The target was the YjbR protein from Actinomycetota.

Target sequence: MATAQELYDDLIAEHLTRPEVSVGRMLHADGLKVGGKVYAFFSRDRVVLKLPAARAGELVGEGTAEVVRMGSRQMREWVALREPDEVVWRSLMEEAASYVESLGR

Starting antibody Fv, with VH and VL each numbered sequentially: VH: QVQLQQSGAELAKPGASVNLSCKASGYDFEIHLMHWVKQRPGQGLEWIGYILPLKGYASYNQQFKDKATLTADKSSSTAYMQLSRLTYEDSSVYYCARGKSEEGSSPKRLDVWGTGTTVTVSS VL: DVLMTQIPLSLPVSLGDQASISCRSSQNLLYSNGNNYLEWYLQKPGQSPKLLIYKASNRFSGVPDRFSGSGSGTDFTLKISRVEAEDLGVYYCFQSLHPPLTFGSGTKLEIK

Predicted complex (target, then binder):
């Protein structure tokens, strides 16, 4: 069974085939960027993703993802995935990449 | 200030292997793609593949998958390409080139090139 | 594999002439984000290639404004408005969207 880190690393390789996707250093983790903007990173055995607030709320409500906090503040466009699941992680990481790319600004 | 210094010319016999090096300086080696490109004498350019040094992930042109092996040593900021089972068709100049990872950049545009290493395969 | 066809293969000029180099891709290089992933490189005699143009029309840092790139999809052009001696060498187009990444065959810009 692949660890969460191994799954994330494999998905990095797939994401590098997209134009404009790059790896960047974060304070505590490696991040994936599209157009220079972070859409995913791996921290504390979880992948953390940027998604539209409504979509993030859906995933939290159905138990697929966890809230992300900076101190006491919930980050409404960010969620964390705890359980490694290739199908779920691949789909949501692609969704996050597309979302952040669409913001373009 | 950003520099890619490549190893010196190689002379090898058919069937042998050579290991080419590309030492990077002046930037964060680990997070930028390092590409390798072949140029036969008097010929155009062929893309071999790239490596992400941070993770050791390499992607190859299928034509070179069984010929070239890309590695990186993070501690020395040096990328390597091993060419195996050499034939006369492998006689070429080989370049390393950086794909920069920055906002608004594509890491597949090659913004800094090494000086090239000539490999000559001769019996 | 994406085939990159350059025309002409050799382009003799006088200094001060305008030069135009064509590059055609066998596949669409326009991505859904609106960018064309086509680059131009110049290799001067005895030197490594140098990046000139990226995303079809953007000049790389330090490239004189007499160089311009245009085109979209499968048809691209590099123009040099007034050729100088330092512009002589071989020009390559390069597609950076579809693995394996591929170069055109090259266009040699040389003095008549």
């Amino acid at each position: 069974m692949a660890t969460a880190q191994e799954l994330y690393d494999d998905l990095i390789a797939e994401h590098l085939t997209r134009p404009e996707v790059s790896v960047g250093r974060m304070l505590h983790a490696d991040g994936l960027k599209v157009g220079g903007k972070v859409y995913a990173f791996f921290s504390r055995d979880r992948v953390v993703l940027k998604l539209p607030a409504a979509r993030a709320g859906e995933l939290v409500g159905e138990g697929t993802a966890e809230v992300v906090r900076m101190g006491s503040r919930q980050m409404r466009e960010w969620v964390a995935l705890r359980e490694p699941d290739e199908v779920v992680w691949r789909s949501l990481m692609e969704e996050a990449a597309s979302y952040v790319e669409s913001l373009g600004r | 200030q950003v520099q890619l210094q490549q190893s010196g010319a190689e002379l090898a016999k058919p069937g042998a292997s050579v290991n080419l090096s590309c030492k990077a300086s002046g930037y964060d080696f680990e997070i930028h793609l390092m590409h390798w490109v072949k140029q036969r004498p008097g010929q155009g350019l062929e893309w071999i593949g790239y490596i992400l040094p941070l993770k050791g992930y390499a992607s190859y042109n299928q034509q070179f998958k069984d010929k070239a092996t890309l590695t990186a040593d993070k501690s020395s900021s040096t990328a390597y390409m091993q060419l195996s089972r050499l034939t006369y068709e492998d006689s070429s100049v080989y370049y390393c080139a950086r794909g920069k990872s920055e906002e608004g950049s594509s890491p597949k545009r090659l913004d800094v090139w090494g000086t090239g290493t000539t490999v000559t395969v001769s019996s | 594999d994406v085939l990159m066809t350059q025309i002409p293969l050799s382009l003799p000029v006088s200094l001060g002439d305008q030069a135009s180099i064509s590059c055609r891709s066998s596949q669409n290089l326009l991505y859904s984000n609106g960018n064309n992933y086509l680059e131009w490189y110049l290799q001067k005699p005895g030197q490594s290639p140098k990046l000139l143009i990226y995303k079809a029309s953007n000049r790389f840092s330090g490239v004189p404004d007499r160089f311009s790139g245009s085109g979209s999809g499968t048809d691209f052009t590099l123009k040099i408005s007034r050729v100088e001696a330092e512009d002589l060498g071989v020009y390559y187009c390069f597609q950076s969207l579809h693995p394996p990444l591929t170069f055109g065959s090259g266009t040699k810009l040389e003095i008549k």

All structures and changes in binding described here came from computation, not from experiment.

## Mutant 1

VH D28N with VL Y31K and Y37F was far inferior to the parent sequence by the score. In the parent, VH D28 formed a salt bridge with target R25, both CDR-L1 tyrosines packed against target P19, and VL Y37 also hydrogen-bonded to target E20. The mutant lost a negative charge, a ring and a hydroxyl together, and no reliable pose emerged to show which mattered.

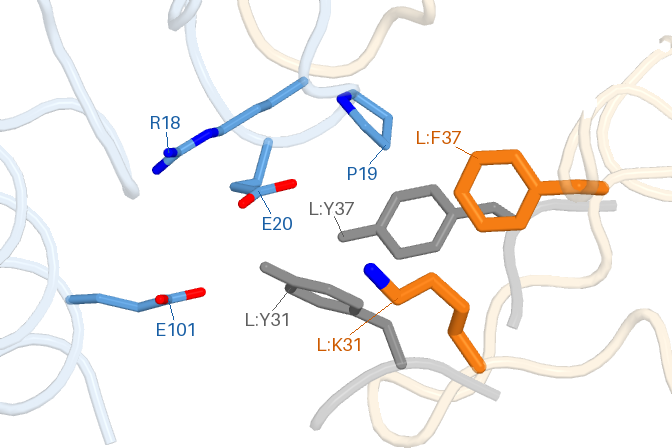
VL Y31K and Y37F near target R18, P19, E20 and E101, with old side chains gray, new ones orange and target residues blue. Here and below, any dashes link polar atoms that lie close in one sampled model; the discussion ignores those that don't recur across predictions.

## Mutant 2

Combining VH K55N and S105H with VL N33T was expected to hurt badly. VH K55 in CDR-H2 had paired with target D9 and D30, VL N33 had hydrogen-bonded to target E101, and VH S105 had only grazed target E20. Losing the lysine's charge was a plausible cause, but the mutant could not be placed with confidence.

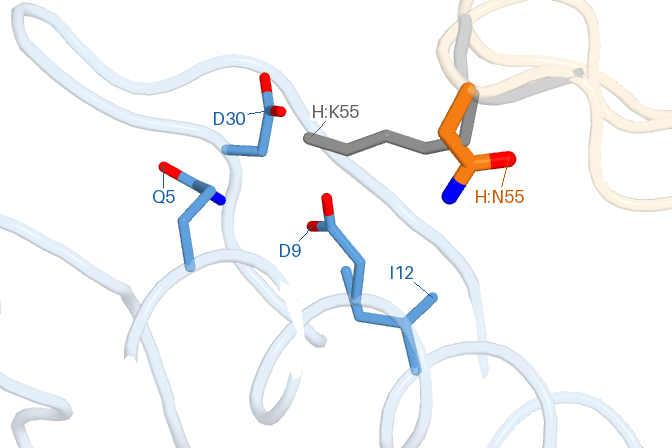
VH K55N, laid onto the parent's pose, with target Q5, D9, I12 and D30.

## Mutant 3

VH L54Y with VL N33R and N35E was predicted to bind more weakly. VH L54 had rested against target D30, while the VL asparagines had met target E101 and, faintly, E20. The new glutamate might have repelled E20, although the pose was too uncertain to tell.

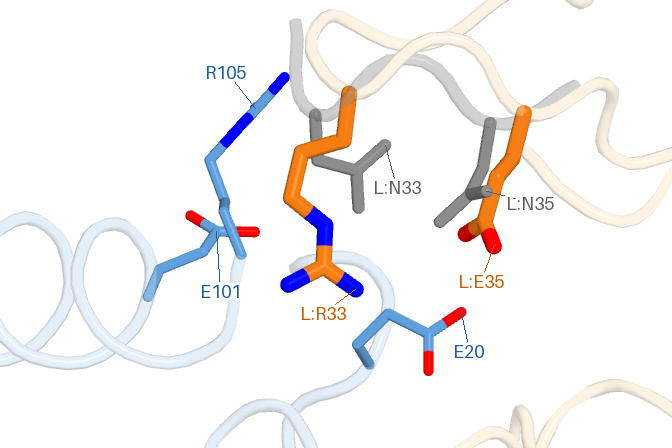
VL N33R and N35E with target E20, E101 and R105.

## Mutant 4

VH K108R, in CDR-H3, scored about level with the parent sequence. The lysine had hydrogen-bonded to the backbone of target L16, and arginine reached that of T17 as well. Either long, positive side chain apparently suited these carbonyls at the end of a helix.

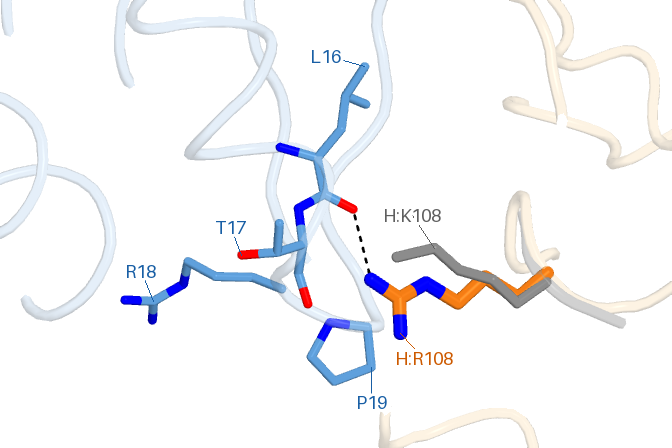
VH K108R with target L16, T17, R18 and P19.

## Mutant 5

VL Y37S was expected neither to help nor to hurt. Serine gave up the tyrosine's packing on target P19 and E20 and its hydrogen bond to E20. However, VL N33 picked up a bond to E20 and packed against target E101, and VH L52 reached target L16, which may have compensated.

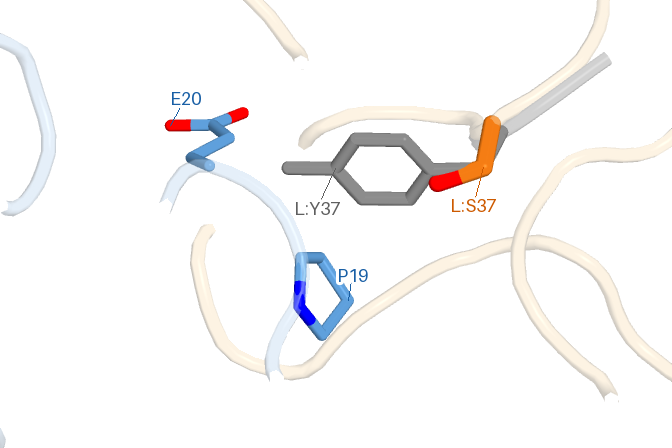
VL Y37S with target P19 and E20.

## Mutant 6

VH S105H alone left predicted binding essentially unchanged. Like serine, histidine merely brushed target E20. This suggested that the loss in mutant 2 had involved VH K55N or VL N33T.

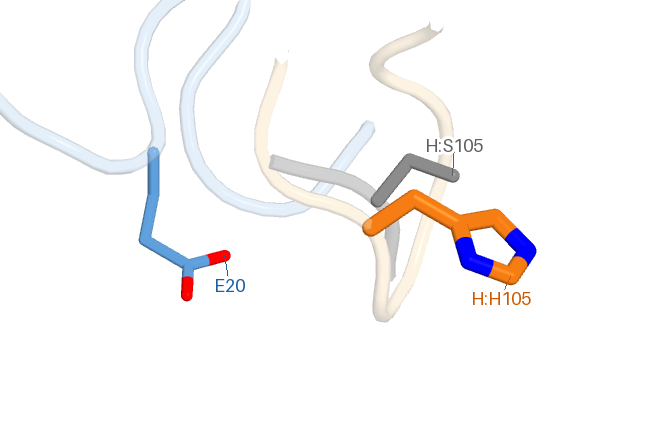
VH S105H beside target E20.

## Mutant 7

VL N35R was neither superior nor inferior by the score. Arginine kept the asparagine's faint contact with target E20 and added one with target R105, but formed no salt bridge despite the nearby acid.

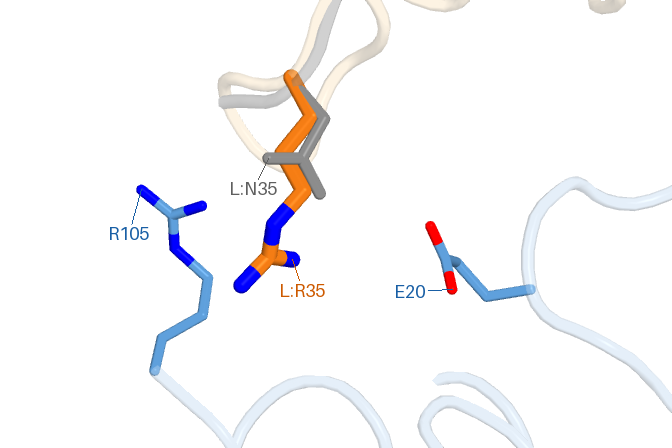
VL N35R with target E20 and R105.

## Mutant 8

With VH S105A, predicted binding stayed about the same. Alanine still skimmed target E20, so the serine hydroxyl seemed dispensable. Elsewhere, VH Y57 stopped packing against target L16, at no evident cost.

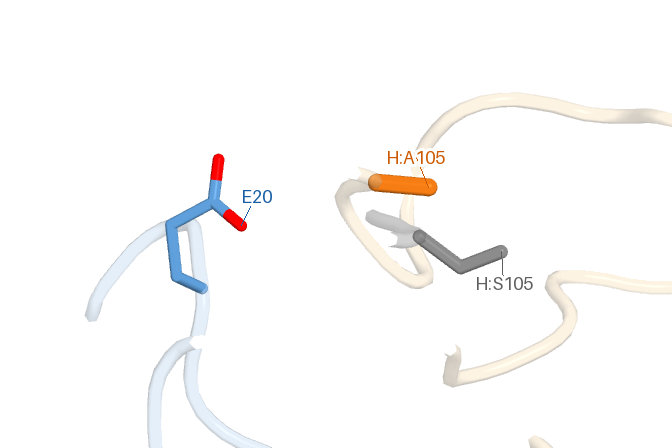
VH S105A beside target E20.

## Mutant 9

VL S32I made no appreciable difference to the score. This CDR-L1 serine had no stable contact, and isoleucine only just reached target R105, probably too little to bury its greasy side chain. VH Y57 again lost its packing on target L16.

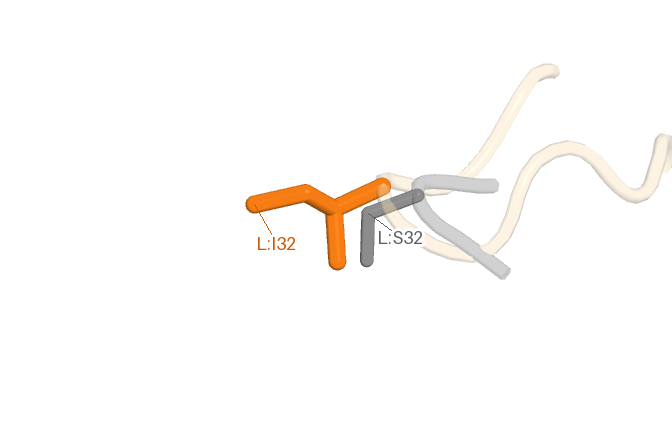
VL S32I, with no target residue near enough to be drawn.

## Mutant 10

VH Y57I with VL P99R and L101Y was predicted to bind more tightly. On the target's first helix, VH Y57 had covered A13 and L16; isoleucine instead packed against I12 and A13, and VH L52 took up L16. In CDR-L3, where neither old residue had a lasting contact, VL R99 lay against target T17 and VL Y101 touched it lightly.

A closer hydrophobic fit and wider coverage of the helix could both have contributed, but no change was tested alone. All three were carried forward in the new parent sequence.

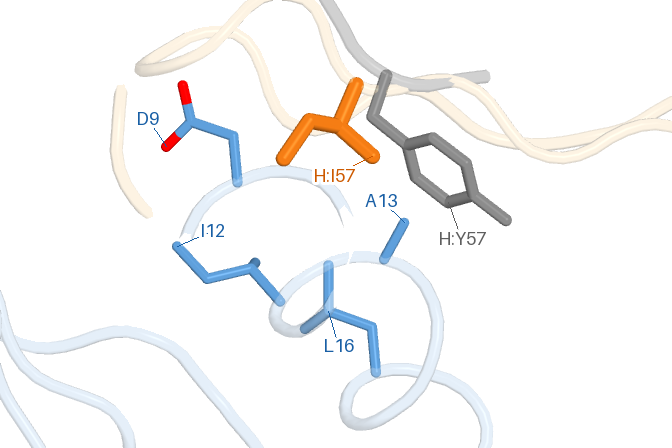
VH Y57I with target D9, I12, A13 and L16.

## Mutant 11

VH L54M and S106G with VL N33L proved inferior to the new parent by the score. Methionine added target V23 to the leucine's contact with D30, and glycine, like serine, hardly met target E20. VL L33 packed on target E101 and R105, replacing the asparagine's light contacts with E20 and E101.

VH Y50 also gained a hydrogen bond to the backbone of target L16, and VH R109 a salt bridge with target E20. These gains did not explain the loss; a more flexible CDR-H3 or a leucine among charged groups may have outweighed them.

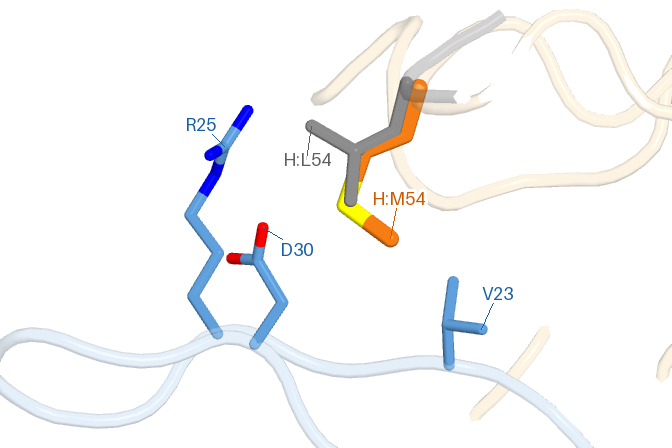
VH L54M with target V23, R25 and D30.

## Mutant 12

Much weaker binding was predicted for VH L33P, Y50R and I57A together. VH L33 and Y50 had sat at the edge of target L16, and VH I57 against target I12 and A13. No dependable pose was found. Proline may have distorted CDR-H1, while arginine and alanine would have offered a poorer match for this hydrophobic patch.

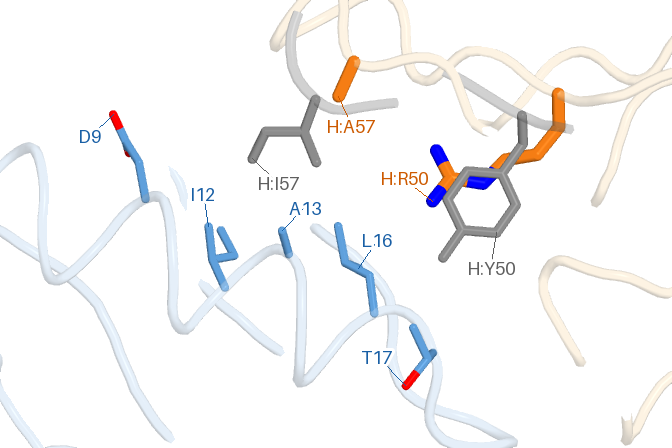
VH I57A and Y50R with target D9, I12, A13, L16 and T17.

## Mutant 13

The combination of VH I31F, Y50V and G104L was expected to hurt greatly. In CDR-H1, phenylalanine extended the isoleucine's contacts with target V23 and R25 to G24 and D30. VH L104 packed against target G35, whereas glycine had grazed E20, and VH V50 lost the tyrosine's slight contact with target L16 and T17. Crowding or lost loop support was possible, but the contacts alone did not account for the drop.

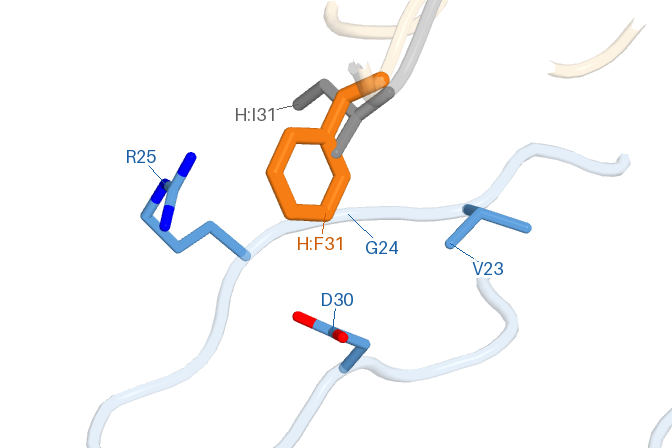
VH I31F with target V23, G24, R25 and D30.

## Mutant 14

VH K108R, tried again on the current parent, was predicted to bind about as tightly. Lysine had bonded to the backbone of target L16 and R18; arginine bonded to that of T17 and packed on P19. The exchange appeared even, and lysine stayed.

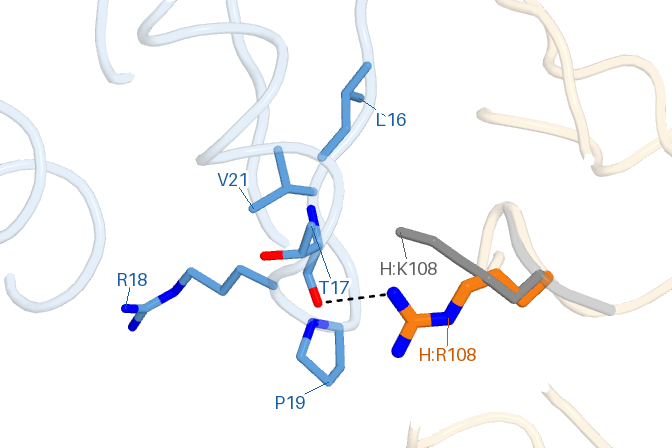
VH K108R with target L16, T17, R18, P19 and V21.

## Mutant 15

VH L52S alone was inferior by the score. The CDR-H2 leucine had packed between target L16 and V23, which serine scarcely reached, and VH I31 lost V23 too. VH L54 gained packing on target V23 and G24, and VH Y50 a bond to the L16 backbone, without making up the difference. The patch seemed to need a sizeable nonpolar side chain here.

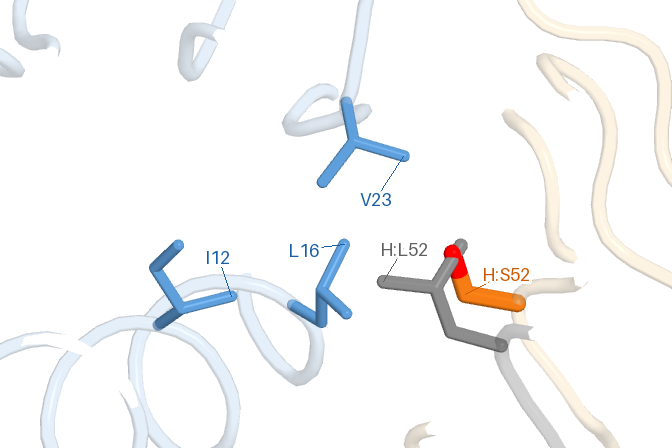
VH L52S with target I12, L16 and V23.

## Mutant 16

VH S101G, in CDR-H3, was expected to help. Serine had made only glancing contact with target S22 and V23, whereas glycine hydrogen-bonded to S22 through its own backbone. Removing the side chain probably let the loop settle closer to this target strand. The mutant became the parent sequence.

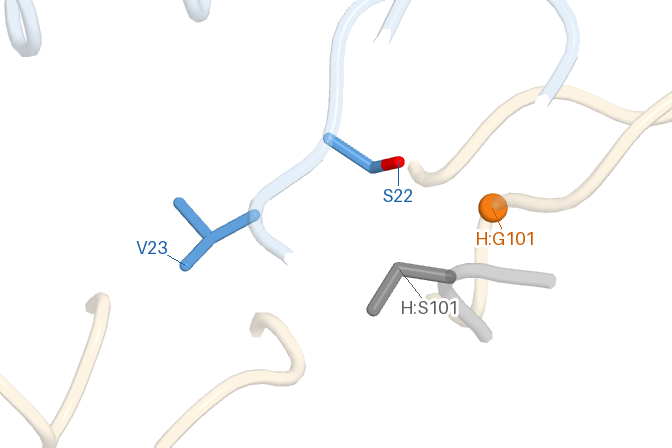
VH S101G with target S22 and V23.

## Mutant 17

VH I31E, L54H and E103V together were predicted to bind far more weakly. VH E31 traded packing on target V23 and R25 for a salt bridge and a hydrogen bond to R25. VH H54 kept the leucine's contact with target D30, hydrogen-bonded to it and reached R25, and VH K55 also packed on D30. VH V103, like the glutamate, only skirted target G35 and G36.

The bond from VH G101 to target S22 disappeared, however. The new polar contacts may not have repaid that loss and the cost of shedding water.

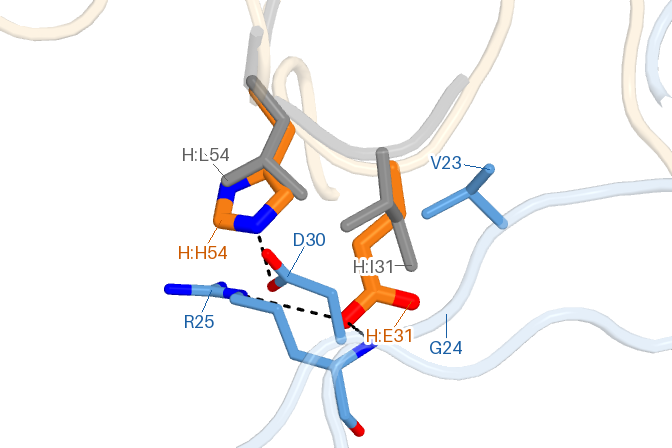
VH I31E and L54H with target V23, G24, R25 and D30.

## Mutant 18

VH S105N was on a par with the parent by the score. Asparagine remained at the fringe of target E20, as serine, histidine and alanine had, and the change was not kept.

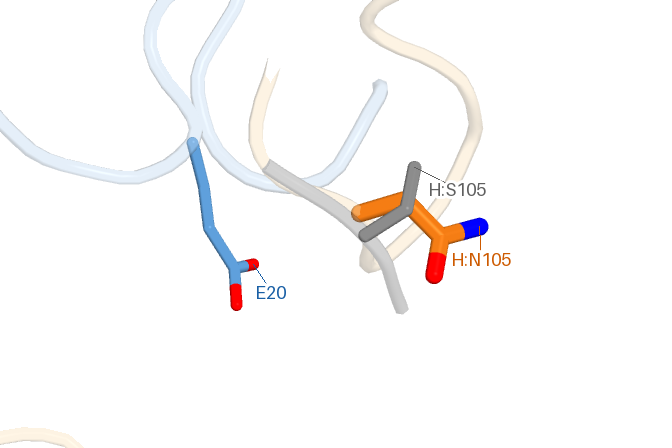
VH S105N beside target E20.

## The resulting design

The best design was mutant 16, carrying VH Y57I and S101G and VL P99R and L101Y. It was predicted to bind far more tightly than the starting antibody, with moderate confidence in the modelled interface.

Final sequence: VH: QVQLQQSGAELAKPGASVNLSCKASGYDFEIHLMHWVKQRPGQGLEWIGYILPLKGIASYNQQFKDKATLTADKSSSTAYMQLSRLTYEDSSVYYCARGKGEEGSSPKRLDVWGTGTTVTVSS VL: DVLMTQIPLSLPVSLGDQASISCRSSQNLLYSNGNNYLEWYLQKPGQSPKLLIYKASNRFSGVPDRFSGSGSGTDFTLKISRVEAEDLGVYYCFQSLHRPYTFGSGTKLEIK

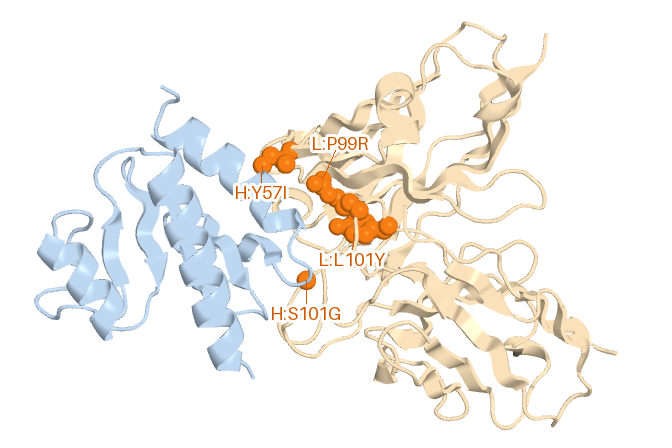
The whole final complex, with the target pale blue, the antibody pale orange and side chains that differ from the start as orange spheres.

## What the predictions favored

The predictions favored aliphatic side chains over target I12, A13, L16 and V23, supplied by VH I31, L52 and I57, with the clearest evidence for L52. They also favored glycine at VH 101, whose backbone met target S22, and accepted lysine or arginine at VH 108 against the backbone around target L16. VL R99 on target T17 belonged to an improvement, though only as part of a group.

Around this core, acidic VH D28 and E30 paired with target R25, VH K55 with target D9, and VL K55 with target E20. VL Y31, Y37 and L97 enclosed target P19, although VL 37 tolerated serine. VH 105 and VL 32 and 35 were indifferent to the single changes tried.

The clearest thing to avoid was a small polar residue at VH 52. Replacing VH I31, Y50, L54 or K55, or VL N33, also went with weaker predicted binding, but always alongside other changes. Extra contacts from bulkier or more polar side chains were not in themselves a sign of a better design.